# Designing a nanobody against the molecular chaperone Tir

The target is the molecular chaperone Tir from Rodentibacter: MIKDTEFTINIKDITSILSKVEKELNVRFEKDESDYLLKINQIEESGILVSINQENAAVVFGAIIKIPDIELELINNFNAKSKLGFSVSWREDEKAIMSYYPVFLQGVSEYYVCQEMKRFIYGILSFISYLEDNGVILNEN

The starting nanobody, numbered sequentially along its chain: EVQLVESGGGVVQPGGSLRLSCVASRIIEGFSPMAWYRQTPGNQRDWLATIFGKKVKLYADSVKGRFTVSRDNAKNTVYLQMNSLRPEDTALYYCRDEDDGYWGQGTLVTVSS

This is the structural model for those sequences.
């Protein structure tokens, strides 16, 4: 039986994981208070957020893509075909597509969290490419 | 299991160009990330570039500005255009399906005078 506590990660290890992901994907996070933001090139008010939830001992990967309007069927088609294990949703009140993916740090390795962060980033980049390939105009200013 | 077949490797002089191709044995979703890596003997595979559709691309610093990744979804093919080749670009080049983790067999690029 594998003990959950043998693979526990604390908050200081998240900074090390971020640095590894930055190097492996050649991306750069910006620190904002307790959060880390990866801006999606020139899409205003949009990005990938890495947040630490100390109360739940979790790291939360989030995405927000601000767009004025979108066909919901397009989003549903992406979610139906994607192999990412998470989904994206339209939020009318925010005029944005959002995604939320918590990773709980108890019983996991640094390698696992690193791979999940990379998978989330790749997934959001894939979704953005899907939108552009389907004629959605993203604001690059 | 998907099979990926790289081609287009060869011997080229420094400053030269090559275009590598990677053909997949089954349909890959056009938004699925496809990547190029290279490996020298005794070393781990180094990531070079990833393409997430037609336009969204990431590059390693070592090849940015010299290499261009592209894809043709109708041909189920991903390309790596390599320009301004250097002797240190000599390696076995692999493509990879980043969703499923499958690798191709590799194509050898040798850059020497």

All structures and binding outcomes here are computed predictions, not laboratory measurements.

## Round 1. What do F31T, G53Q, K54P and V56N do to the strength of the complex?

They are predicted to weaken it greatly, so the starting design remains the baseline. In that design, binder Phe31 lies against target Phe78, Lys81, Ser82, Ser126 and Tyr130, while binder Lys54 and Val56, in CDR2, rest on the target helix bearing Leu125, Ser129 and Asp133. The variant cannot be placed reliably. Lost hydrophobic surface or a distorted CDR2 could be responsible.

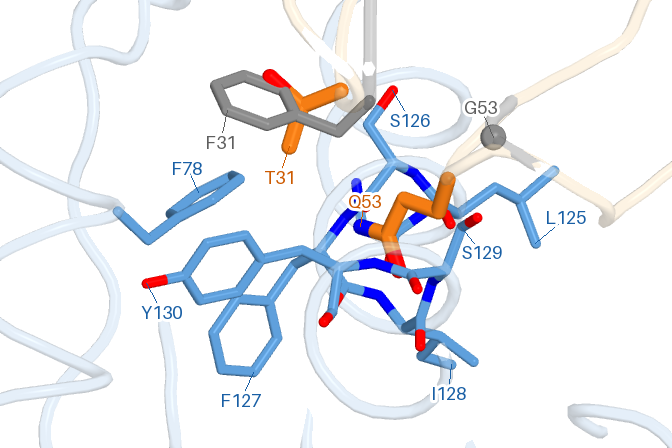
F31T and G53Q overlaid on the baseline pose near target Phe78, Ser126 and Ser129, with old side chains gray, new ones orange and target residues blue. Dashes in these pictures mark polar contacts in a single prediction; the text goes by what most predictions agree on, which may be fewer bonds.

## Round 2. Are T50N, F52Y, G53Q and V56Y likely to reinforce the interaction?

No, they are expected to undermine it severely and are dropped. In the baseline, binder Thr50 hydrogen-bonds to target Tyr122, and binder Phe52 covers target Tyr122, Leu125 and Ser126. Every replacement is larger, which may crowd this helix, though the variant yields no dependable binding geometry to confirm that.

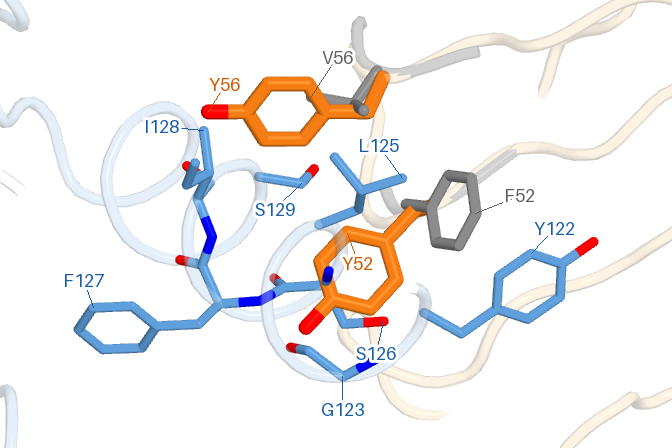
V56Y and F52Y superimposed on the baseline pose, with target Tyr122, Leu125 and Ser129.

## Round 3. I only have budget for variants that improve predicted binding. Does V56Y with L58F and Y59F qualify?

It doesn't; predicted binding falls sharply, and the baseline stays. Binder Val56 and Leu58 originally meet target Leu125, while binder Tyr59 bonds through its backbone to target Asn26. How the variant sits is uncertain. Aromatic rings at 56 and 58 may be too bulky for a patch that accommodates aliphatic side chains.

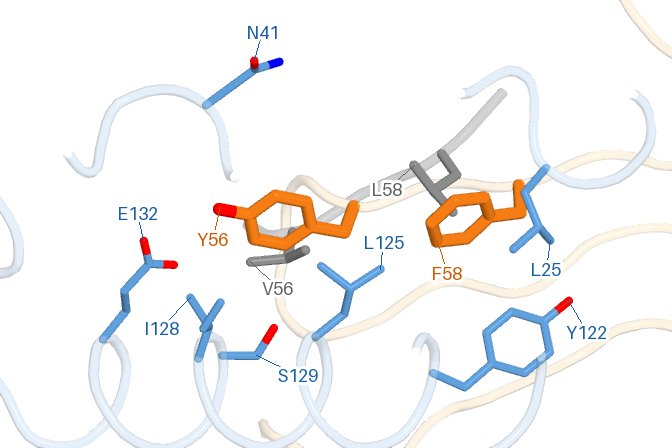
L58F and V56Y with target Leu25, Leu125 and Ile128.

## Round 4. Are P33M, F52T, K54R and V56Q harmful or helpful to the complex?

Very harmful, according to the prediction, and none is kept. Binder Pro33 and Phe52 both lean on target Tyr122 in the baseline, but the variant has no trustworthy placement. A small threonine at 52 and a polar glutamine at 56 plausibly give the target's Tyr122 and Leu125 less nonpolar cover.

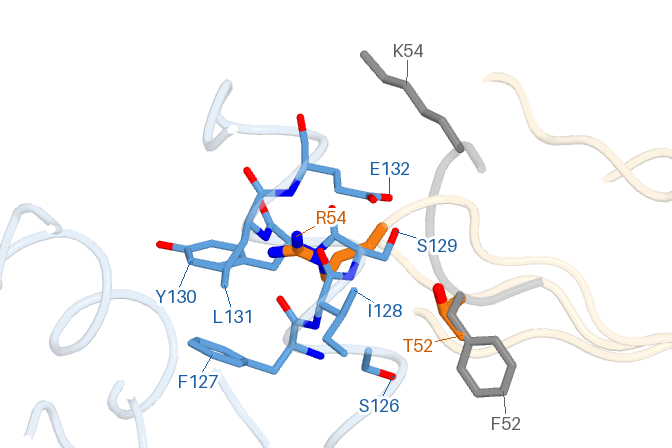
K54R and F52T overlaid on the baseline pose, with target Ser126, Ser129 and Glu132.

## Round 5. What do F31V, V56I and K57A do to the strength of the complex?

They strengthen the modelled complex, and this variant becomes the baseline. Binder Val31 gives up target Ser82 but keeps Phe78, Lys81, Tyr130 and the backbone hydrogen bond to Ser126. Binder Ile56 trades target Leu125 for Ile128, another good hydrophobic partner, and stays on Ser129. Binder position 57 has no lasting contact before or after, while binder Asp99 newly meets target Lys83. No single mutation can be credited.

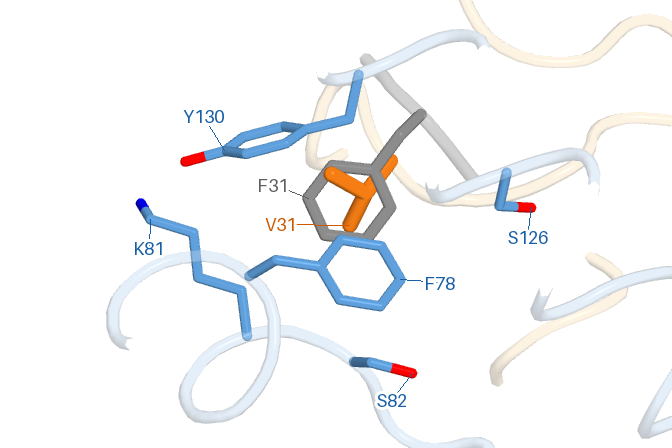
F31V with target Phe78, Lys81, Ser82, Ser126 and Tyr130.

## Round 6. Is the interaction likely to be reinforced by V31F?

Yes, it is predicted to be reinforced, and Phe31 returns to the baseline. The binder residue keeps valine's contacts and also presses against target Ser126, so the ring may fill the space by target Phe78 and Tyr130 more fully. This suggests that the previous gain comes from V56I, K57A or both.

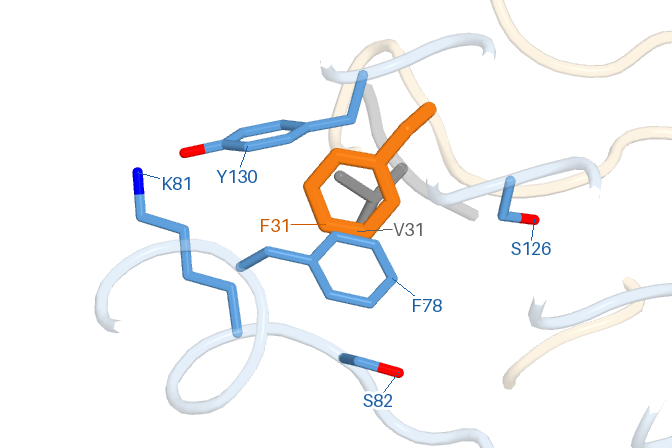
V31F with target Phe78, Ser126 and Tyr130.

## Round 7. If only better predicted binders merit testing, does the set G30Y, T50M, G53H and L58M qualify?

It doesn't; computed binding drops steeply, and the set is discarded. In the baseline, the backbone of binder Gly53 bonds to target Ser129, and binder Leu58 nestles against target Val27 and Leu125. Methionine cannot reproduce the hydrogen bond from binder Thr50 to target Tyr122, and rings replacing glycines may strain the loops. Both explanations are tentative without a reliable structure.

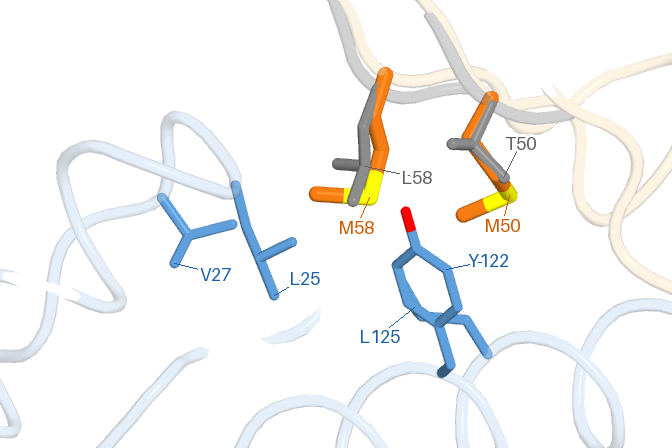
L58M and T50M superimposed on the baseline pose, with target Val27, Tyr122 and Leu125.

## Round 8. Do F31V, S32N, K54S and D99T harm or help the complex?

They help, by prediction, and all four enter the baseline. Where binder Ser32 has no stable partner, Asn32 lies against target Lys83 and hydrogen-bonds to the backbone of Lys81 and Lys83, a job well suited to an amide. Binder Ser54 replaces lysine's simple contact with target Asp133 by a hydrogen bond, and its backbone bonds to target Ser129 and Asp133.

Binder Thr99 settles onto target Lys83 and Leu84, which the aspartate only grazes, and binder Val31 exchanges packing on target Ser126 for Ser82. Nearby, binder Pro33 moves from target Tyr122 to Leu84, and binder Lys55 takes over from Gly53 in bonding to target Ser129. The gain belongs to the group as a whole.

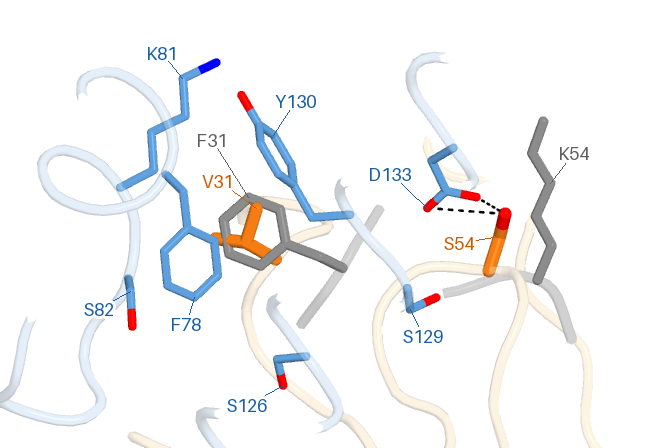
F31V and K54S with target Phe78, Lys81, Ser129 and Asp133.

## Round 9. How do E29P, K55R, I56Y and T99N affect the strength of the complex?

They weaken it greatly in the prediction and are not retained. Binder Arg55 loses lysine's salt bridge to target Asp133, and binder Tyr56 leaves target Ile128 and Ser129 for Asn41. Binder Pro29 lets go of target Lys81, while binder Asn99 gives up target Lys83 and Leu84 and merely brushes Ser82. The hold appears to loosen on both helix and loop.

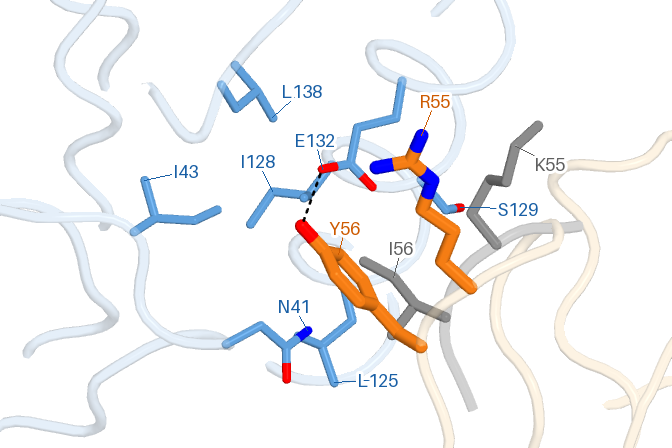
I56Y and K55R with target Asn41, Ile128, Ser129 and Glu132.

## Round 10. Is E29D likely to reinforce the interaction?

No, predicted binding is left about as it is, and the baseline keeps Glu29. Either acidic binder residue rests against target Lys81, so this contact seems to tolerate a shorter side chain.

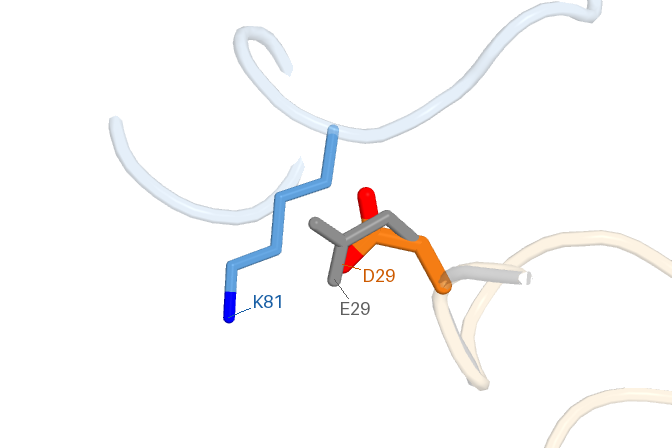
E29D beside target Lys81.

## Round 11. My budget covers only predicted gains. Does the set V31F, N32S, S54G and T99D qualify?

It doesn't; modelled binding goes down, and the baseline stands. Binder Ser32 loses asparagine's hold on target Lys81 and Lys83, binder Gly54 retains only a backbone bond to target Asp133, and binder Asp99 reaches target Lys83 but not Leu84. Binder Phe31 has the same partners as valine here, so the loss more plausibly arises among the other three mutations.

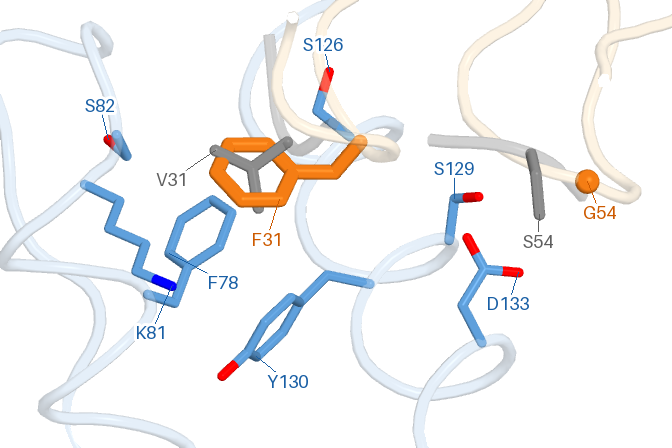
V31F and S54G with target Phe78, Ser129, Tyr130 and Asp133.

## Round 12. Is E29P harmful or helpful to the complex?

Neither; it is predicted to be roughly neutral and is not adopted. Binder Pro29 no longer touches target Lys81, and binder Asn32 loses its bonds to the target backbone, while binder Pro33 regains target Tyr122. The lost contacts may be dispensable or compensated. Either way, E29P alone does not account for round 9.

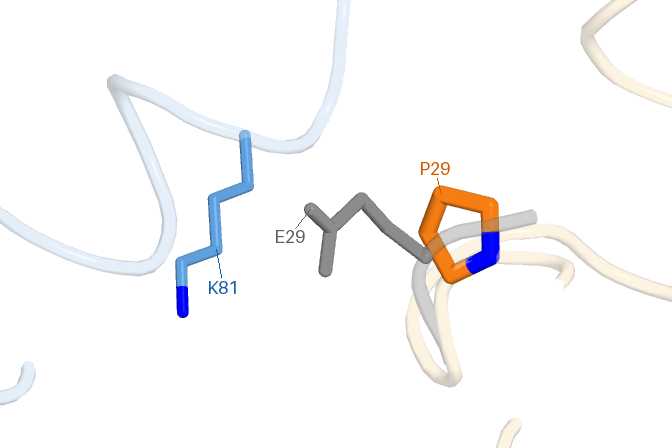
E29P beside target Lys81.

## Round 13. What do V31P, P33I and S54Y do to the strength of the complex?

They are expected to weaken it drastically, and the baseline is unchanged. No convincing bound arrangement emerges, so the reasons are conjecture. Proline lacks a backbone NH and could disrupt the bond from binder position 31 to target Ser126. Isoleucine may fit target Leu84 less well than binder Pro33 does, and tyrosine may be too large where binder Ser54 meets target Asp133.

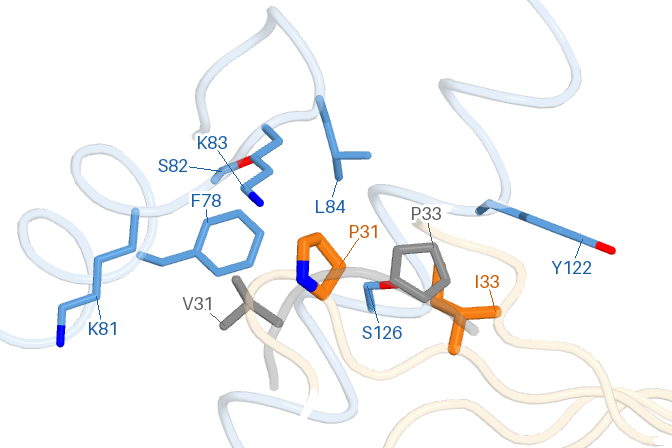
V31P and P33I with target Phe78, Leu84, Tyr122 and Ser126.

## Round 14. Is the interaction likely to be reinforced by N32A?

No, it is predicted to be undermined, so Asn32 stays. Without the amide, binder Ala32 neither bonds to the target backbone nor rests on target Lys83. Binder Val31 also loses target Lys81 and Ser82, and binder Pro33 shifts from target Leu84 to Tyr122. Since the same hydrogen bonds vanish harmlessly in round 12, asparagine's value probably includes its packing and the seating of its neighbours.

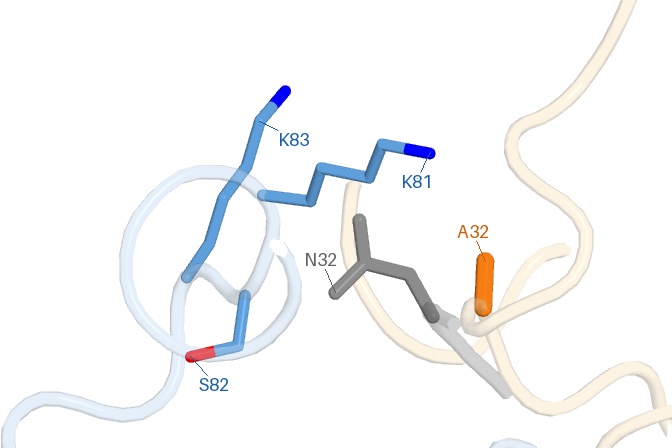
N32A with target Lys81, Ser82 and Lys83.

## Round 15. With funds only for improved predicted binding, does the set F52W, S54R, L58N and E98V qualify?

It doesn't; computed binding is far poorer, and the set is left behind. In the baseline, binder Phe52 and Glu98 contact target Tyr122, and binder Leu58 covers target Val27 and Leu125. The variant's position is unresolved, but tryptophan and arginine may crowd the helix, and polar asparagine seems a poor match for leucine's hydrophobic partners.

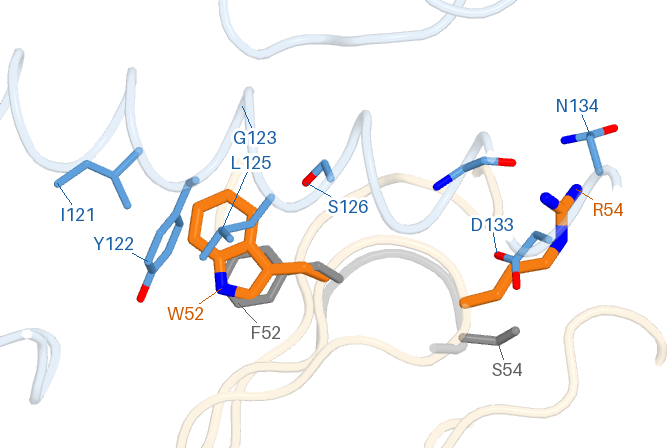
F52W and S54R overlaid on the baseline pose, with target Tyr122, Leu125 and Asp133.

## Round 16. Are N32Y, I56G and D100S harmful or helpful to the complex?

Markedly harmful in the prediction, so none carries forward. Binder Gly56 has no side chain to lay against target Ile128, and binder Ser100 forfeits the salt bridge to target Lys83. Binder Tyr32 still bonds to the backbone of target Lys81 but sits on Ser82 instead of Lys83. Any of these changes could contribute.

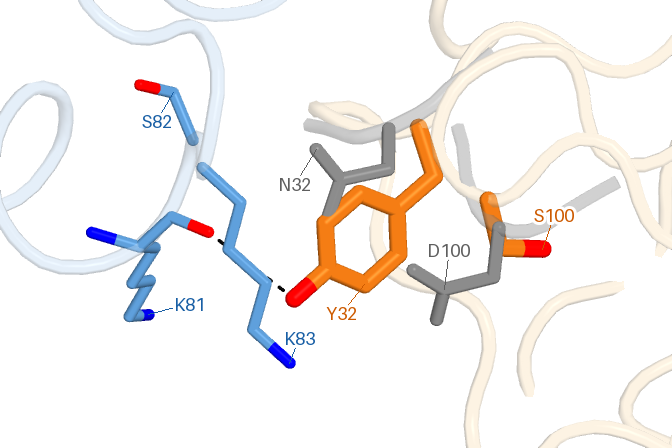
N32Y and D100S with target Lys81, Ser82 and Lys83.

## Round 17. What does K55T do to the strength of the complex?

Nothing notable is predicted, and the baseline keeps Lys55. Binder Thr55 loses the salt bridge to target Asp133 but adds hydrogen bonds to target Ser129 and Glu132, which may offset it. Binder Asn32 again loses its bonds to the target backbone without evident cost.

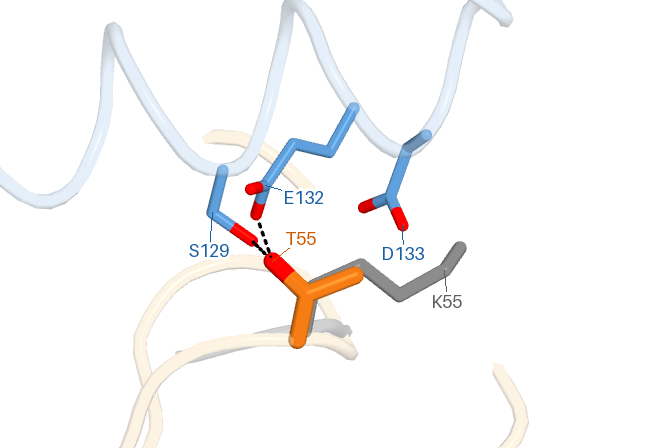
K55T with target Ser129, Glu132 and Asp133.

## Which design comes out best?

The round 8 design does, with far better predicted binding than the start and a confidently modelled interface. It carries F31V, S32N, K54S, V56I, K57A and D99T.

Its sequence is: EVQLVESGGGVVQPGGSLRLSCVASRIIEGVNPMAWYRQTPGNQRDWLATIFGSKIALYADSVKGRFTVSRDNAKNTVYLQMNSLRPEDTALYYCRDETDGYWGQGTLVTVSS

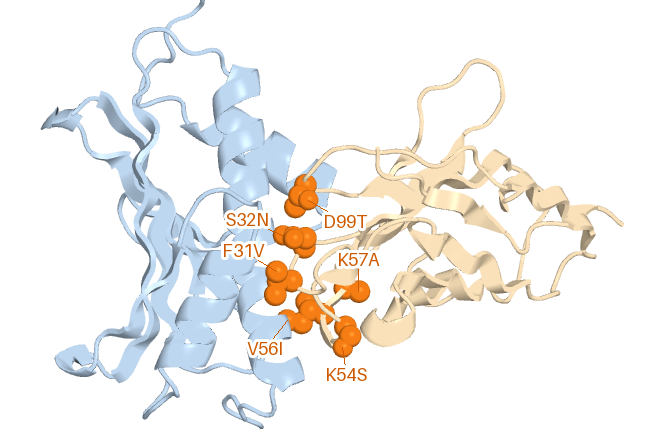
The final complex, with the target pale blue, the binder pale orange and side chains that differ from the start as orange spheres.

## What does this target want from a binder?

Along the target helix from Tyr122 to Asp133, the predictions favor hydrophobic binder residues, Phe52, Ile56 and Leu58, over target Tyr122, Leu125 and Ile128, with binder Thr50 hydrogen-bonding to the tyrosine. The helix's acidic end suits polar binder residues, with serine at 54 and either lysine or threonine at 55.

Around target Lys81 to Leu84, they favor binder Asn32, which beats alanine in a direct comparison, accompanied by Pro33, Thr99 and the salt-bridging Asp100. Binder position 31 suits a hydrophobic side chain beside target Phe78 and Tyr130. Phenylalanine wins the isolated comparison there, although the best design has valine. Binder position 29 is tolerant.

The predictions discourage tyrosine at binder position 56, larger residues in place of Gly53, and the replacements tried for Pro33, Thr50, Phe52 and Leu58. These cautions all come from combined mutations, so the individual cost of each remains uncertain.